User: How can a small protein grip a mostly helical patch of leucines, alanines and valine, with glutamines among them? The target is a putative Ni,Fe-hydrogenase maturation factor from Candidatus Bipolaricaulota.

Target: MNAGSPASAVRRQVIVALGNPDRADDGVGPAVVERVPPQPGVEVWEAIRGGLPLAQSLVGFERALVVDACPALPVGEVALIPLSVDDGGRTMDHGSWLHGLGLAQGLAALRAVGLPVPETWALAIGVEEKVPFQRGLSPQVAQAVPRAVAEVERWLAN

Starting minibinder: LARLRRLRLRIKFEPGAVNLFFDNDDVDENVVEVDTVISDEENENGGIDAVNEKDGKPADTVIFRIEVDGEEKAAVYSLKTGKAYPADPEDL

Here is the predicted structure of the unmutated complex.
Amino acid sequence: MNAGSPASAVRRQVIVALGNPDRADDGVGPAVVERVPPQPGVEVWEAIRGGLPLAQSLVGFERALVVDACPALPVGEVALIPLSVDDGGRTMDHGSWLHGLGLAQGLAALRAVGLPVPETWALAIGVEEKVPFQRGLSPQVAQAVPRAVAEVERWLAN
Amino acid sequence: LARLRRLRLRIKFEPGAVNLFFDNDDVDENVVEVDTVISDEENENGGIDAVNEKDGKPADTVIFRIEVDGEEKAAVYSLKTGKAYPADPEDL
């Protein structure tokens, strides 16, 4: 840890939607974050690619929330999962991307070389493992969106 | 409304290291095969202890080389423990 405190008190938070709107329920992340009202100190991003590119982009933020489809959850379930907090974080692979290293691994590597990386959480929304290439959320996943938005707002309030 | 922001991550490809290429809108990203990353040192000393003889998978150690302000830095990430440690790039 750098012994010197940062001179700036700017507290930066970011909410990142992962997923492809052109792939049915894989578009749930974007659908959620577009409903989050703008707030000072909170950036909202939509990203096609997670993993290491996203980890690099997060350098300098204090907190991050990644909203993404998760085939490992029951369809329509919403879960808040720590990805990189103190020593309790777990790697979370999400099916919206590729069979590569996840975001948590990238954050760990960047932290190890002394870069400031955020405490990072995932808001996972359950979807079917195989999704068609077409636009639009299934009714069951669409019904989860208001609950996911409420979880984002709760996360921001902390 | 905020939109995607991109930073360039320069990661040098090394034998046994994850091959990562990210440039403005580059669509031909290299696929990371976590289970096939092997360092030369692990191979020489049977460091493929994570390599199961039945399936022949390589050791699950990933080497990151990260350029920060023109200085190359390195981290070694263990897929077994989920932890990363700094390393001197010259030792890798």

Expert: Such a patch offers few side-chain hydrogen bonds, so much depends on fitting nonpolar surfaces together. Every structure and binding effect here is computed, not measured.

User: The first design puts tryptophan in place of the binder's Arg8, which has no steady contact, and glycine in place of Ala84, which rests on target Ala108. What is the impact?

Expert: Negative, most likely, and no reliable pose emerges. Glycine removes a packing methyl group and may loosen the strand, though the tryptophan could also be responsible.

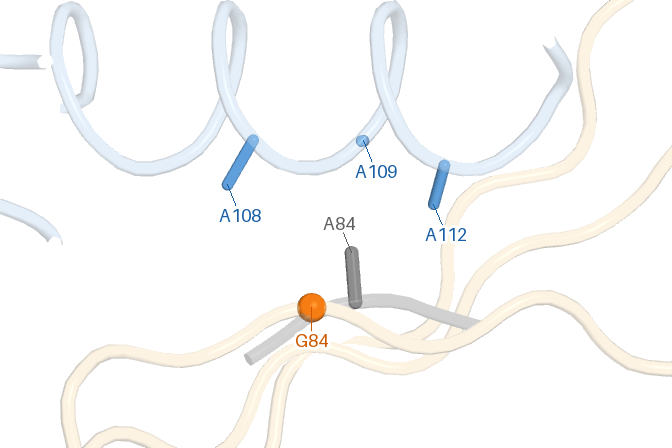
Glycine in place of Ala84 near target Ala108, Ala109 and Ala112, with old side chains gray, new ones orange and target residues blue. Only one of the repeated predictions is pictured each time, with dashes for its possible hydrogen bonds; the discussion ignores those that don't recur across predictions.

User: Should I prioritize glutamate in place of Ala2, a loop residue off the interface, with isoleucine in place of Val68, which meets target Leu115?

Expert: No particular reason; predicted binding is about unchanged. Isoleucine still meets Leu115, suggesting room for either branched side chain. The pose shifts, and binder Ile66 loses target Ala109.

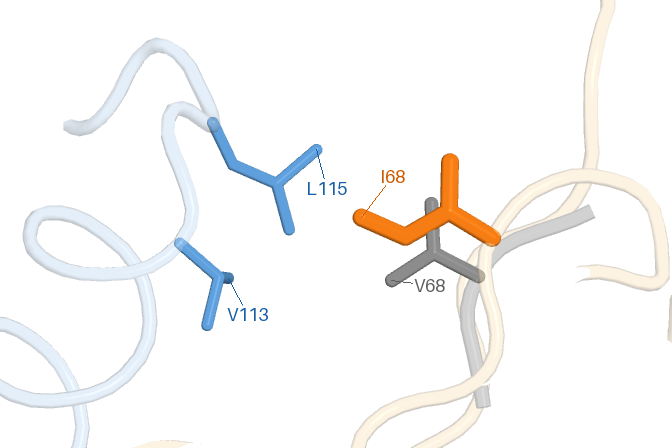
Isoleucine in place of Val68, beside target Val113 and Leu115.

User: Take asparagine in place of the noncontacting Arg3, and tyrosine in place of Phe64, which lies against target Leu52 and Ala109. I claim this beats the incumbent. Agree?

Expert: Disagree; it is predicted to bind worse, with its placement uncertain. Burying a hydroxyl on that nonpolar surface could be costly, but the mutations aren't separated.

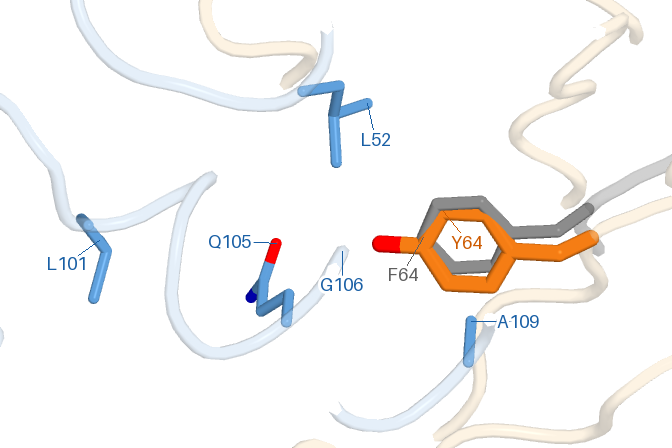
Tyrosine in place of Phe64, among target Leu52, Leu101, Gln105, Gly106 and Ala109.

User: Is glycine in place of Val18, with methionine in place of Pro86, harmful or helpful? Only the proline touches the target, at Ala112.

Expert: Harmful, the prediction suggests, and it yields no dependable pose. Glycine may weaken the binder's helix, or methionine may lose proline's compact fit.

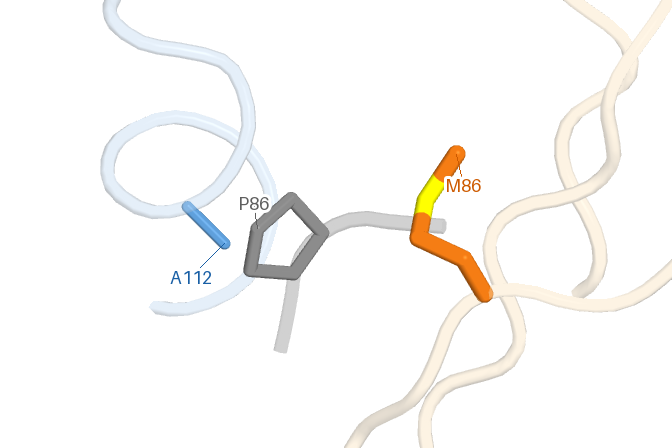
Methionine in place of Pro86, laid onto the earlier pose beside target Ala112.

User: Is arginine in place of Ala2, with alanine in place of Lys73, an upgrade? Ala2 makes no contact, while Lys73 leans on target Val113.

Expert: No, it's a predicted downgrade, without a trustworthy pose. Lysine's hydrocarbon stem can cover valine, and alanine may be too short.

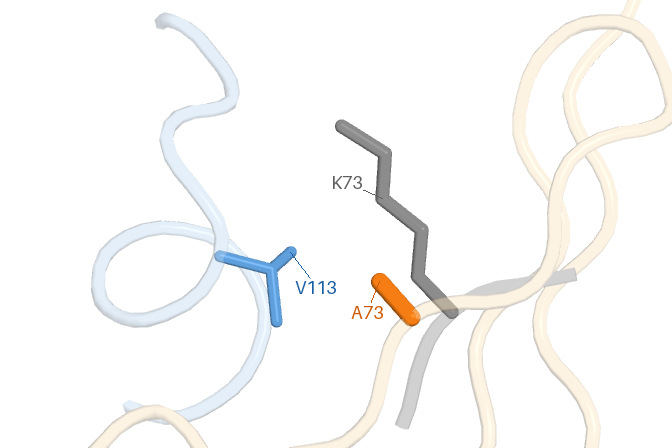
Alanine in place of Lys73, near target Val113.

User: Consider leucine in place of the binder's Asn52 and phenylalanine in place of Arg65, both strand residues without steady contacts. Is the effect on affinity positive, negative or null?

Expert: Positive, as computed, so this becomes the incumbent and both mutations carry forward. The pose shifts, yet neither new residue engages the target, so their contacts don't explain the gain. They may steady the binder's sheet.

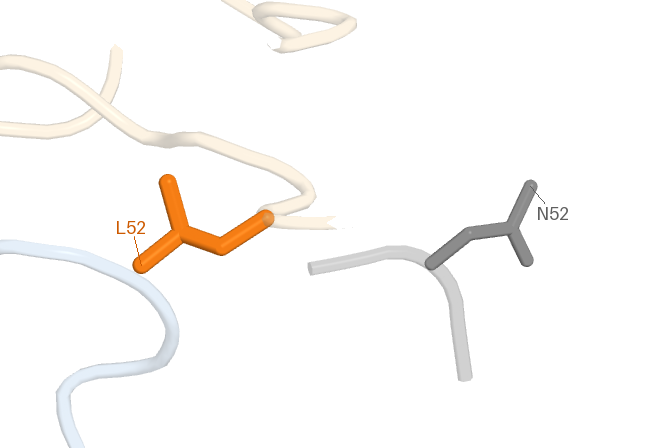
Leucine in place of Asn52, with the old binder laid onto the new pose and no target residue close enough to draw.

User: In that pose, binder Leu20 touches target Gln56, while Thr61 touches nothing steadily. How would you describe alanine in place of Leu20 with valine in place of Thr61?

Expert: Negligible in effect, most likely, so neither is kept. The pose moves and neither new residue makes contact, suggesting Leu20's contribution is dispensable.

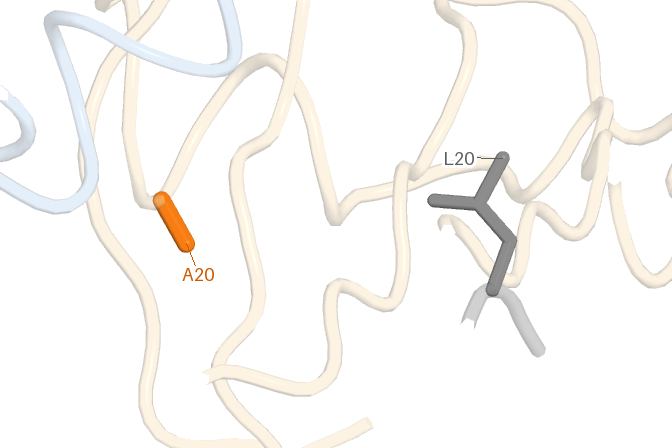
Alanine in place of Leu20, with the old binder laid onto the new pose and no target residue nearby.

User: Should I prioritize arginine in place of the noncontacting Glu41, with lysine in place of Phe64, which now sits on target Gln105 and Ala109?

Expert: No, deprioritize it; predicted binding falls sharply, and no convincing pose remains. Swapping a broad ring for a charged chain on a largely nonpolar surface is the likelier cause.

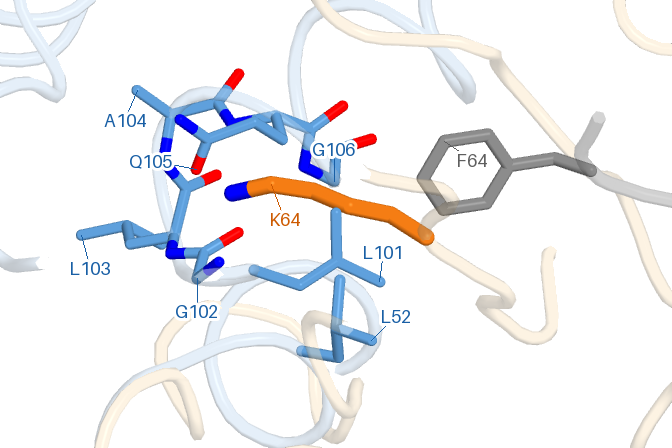
Lysine in place of Phe64, laid onto the earlier pose near target Leu52 and the stretch from Leu101 to Gly106.

User: Next comes methionine in place of that same Phe64, with glycine in place of Ala84, the partner of target Ala108. I claim this is the better binder. Agree?

Expert: Disagree; it is expected to bind far worse, and its position is unresolved. Methionine is nonpolar but lacks the ring's rigid face. The glycine also appeared in an earlier weaker design, so either could matter.

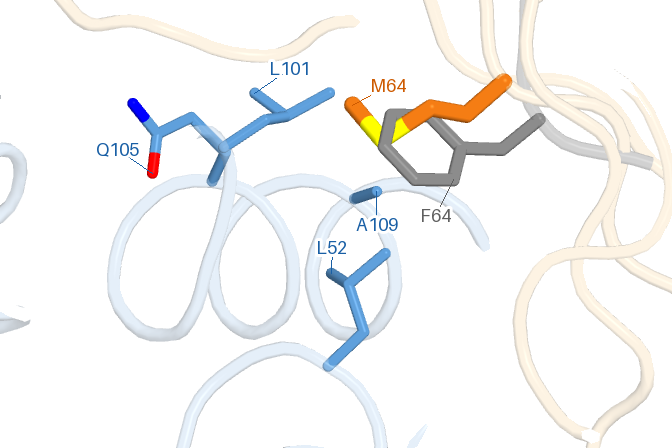
Methionine in place of Phe64, among target Leu52, Leu101, Gln105 and Ala109.

User: Is lysine in place of Leu9, with arginine in place of Lys83, harmful or helpful? Leu9 just grazes target Leu52, and Lys83 has no steady partner.

Expert: Harmful, by the prediction. In a shifted pose, Lys9 makes no contact. Arg83 hydrogen-bonds to the backbone of target Gly88 but approaches target Arg90, so repulsion may offset that bond. Losing the leucine could also cost.

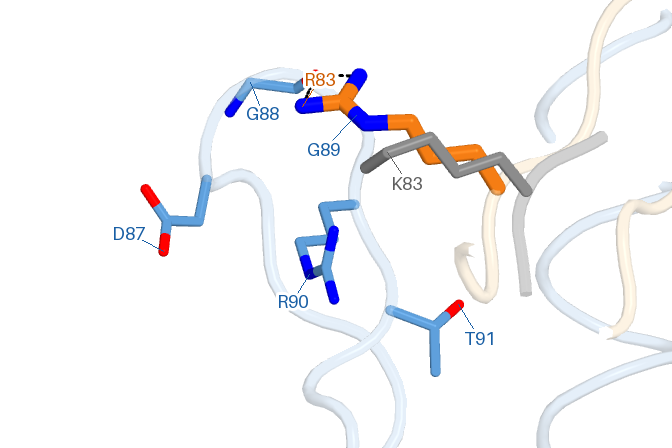
Arginine in place of Lys83, beside target Asp87, Gly88, Gly89, Arg90 and Thr91.

User: Binder Phe13 contacts target Gln56, Leu110 and Leu115. Is tyrosine in place of Phe13, with glutamate in place of the unpartnered Lys83, an upgrade?

Expert: No, it's a sideways move in the prediction. Tyrosine keeps Leu115 and trades the others for target Val59, while glutamate finds no partner. This loop position seems to accommodate either ring.

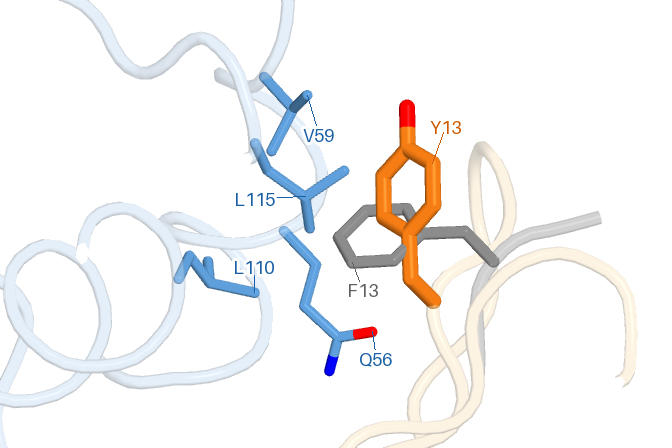
Tyrosine in place of Phe13, near target Gln56, Val59, Leu110 and Leu115.

User: Now try tyrosine in place of Phe64 and leucine in place of Ala84, where the old residues cover target Gln105, Ala109 and Ala108. Positive, negative or null?

Expert: Strongly negative for computed affinity, with no credible pose. Both may crowd a close fit against the target's helix, though neither is tested alone.

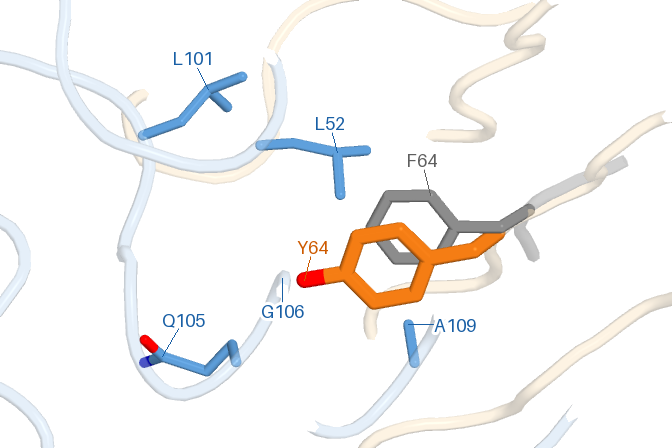
Tyrosine in place of Phe64, with target Leu52, Leu101, Gln105, Gly106 and Ala109.

User: What is the impact of phenylalanine in place of Leu7, currently off the interface, with valine in place of Leu20, the neighbor of target Gln56?

Expert: Negligible, most likely. The pose shifts, and Phe7 reaches target Gln56, Val59 and Leu110, while Val20 loses contact. The changes may cancel, or this region may contribute little.

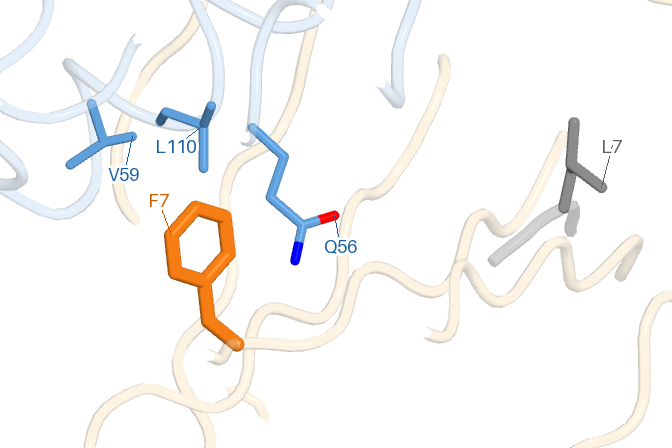
Phenylalanine in place of Leu7 near target Gln56, Val59 and Leu110, with the old binder laid onto the new pose.

User: Should I prioritize alanine in place of Leu20, again trimming the partner of target Gln56, with glutamate in place of the noncontacting Asp91?

Expert: No particular reason; expected binding stays about level. Neither new residue touches the target. As the pose adjusts, binder Leu4 forms a backbone hydrogen bond with Gln56 and binder Leu7 meets target Leu52, perhaps compensating.

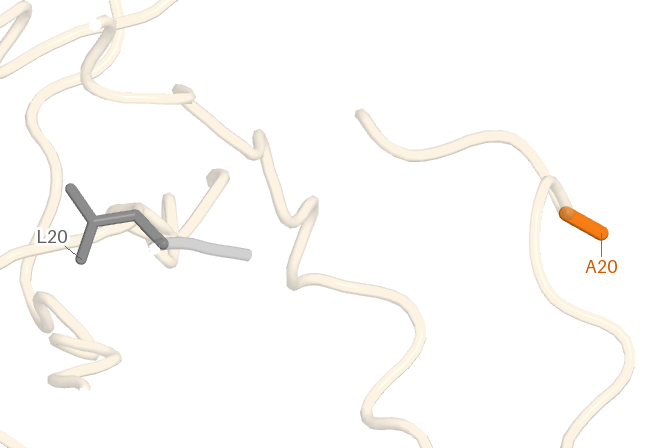
Alanine in place of Leu20, with the old binder laid onto the new pose and no target residue in range.

User: Take tyrosine in place of Lys54 and valine in place of Thr61, both strand residues lacking steady contacts. I claim this beats the incumbent. Agree?

Expert: Agree, it is predicted to bind far better and becomes the incumbent. The pose is different, but neither new residue contacts the target, so the cause looks indirect, perhaps a firmer sheet. The valine appeared earlier without a gain, which hints at the tyrosine without isolating it.

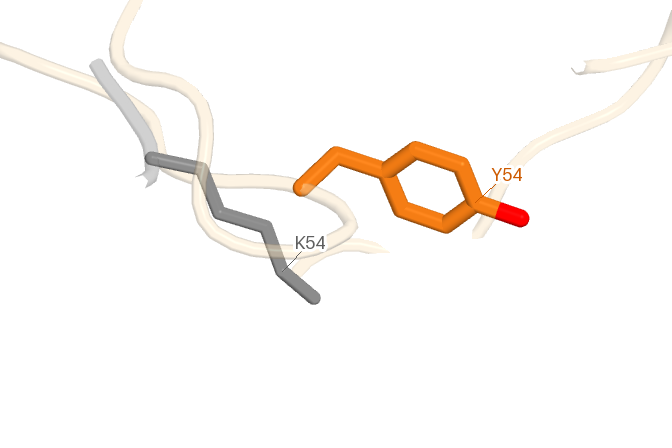
Tyrosine in place of Lys54, with the old binder laid onto the new pose and no target residue close by.

User: Which design is best overall?

Expert: That last one, predicted to bind far better than the start, with a confidently modelled interface. It carries the binder mutations to Leu52, Tyr54, Val61 and Phe65.

Final sequence: LARLRRLRLRIKFEPGAVNLFFDNDDVDENVVEVDTVISDEENENGGIDAVLEYDGKPADVVIFFIEVDGEEKAAVYSLKTGKAYPADPEDL

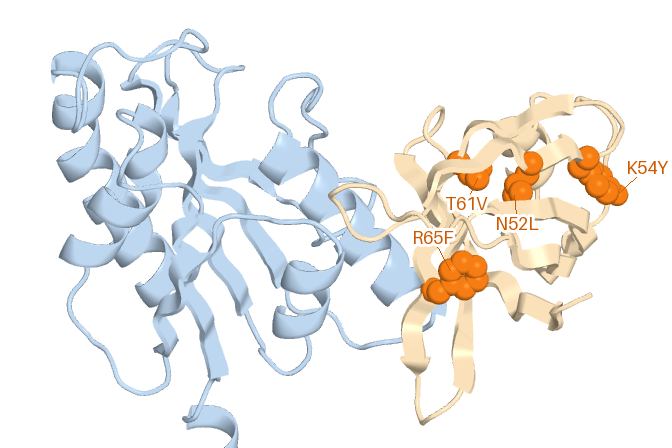
The final complex, with the target pale blue, the binder pale orange and side chains that differ from the start as orange spheres.

User: What does this target want from a binder?

Expert: The predictions favor a close-fitting, nonpolar sheet face. Binder Phe64 covers target Leu52, Gln105 and Ala109, while binder Ile66 spans Leu52, Ala109, Leu110 and Val113. Binder position 68 takes valine or isoleucine against target Leu115, and the long stem of binder Lys73 covers Val113.

Compact binder residues Ala75, Ala84 and Pro86 meet target Ala109, Ala108 and Ala112 respectively, and binder Tyr77 lies over Gln105 and Ala108. Binder Asn45 nestles against target Gly51 and Gly102, with a hydrogen bond between its backbone and that of target Leu52.

The predictions also favor certain hydrophobic strand residues away from the contact face. They argue against replacing Phe64, resizing Ala84, shortening Lys73, removing Pro86 or bringing positive charge near target Arg90, although each warning rests on paired mutations.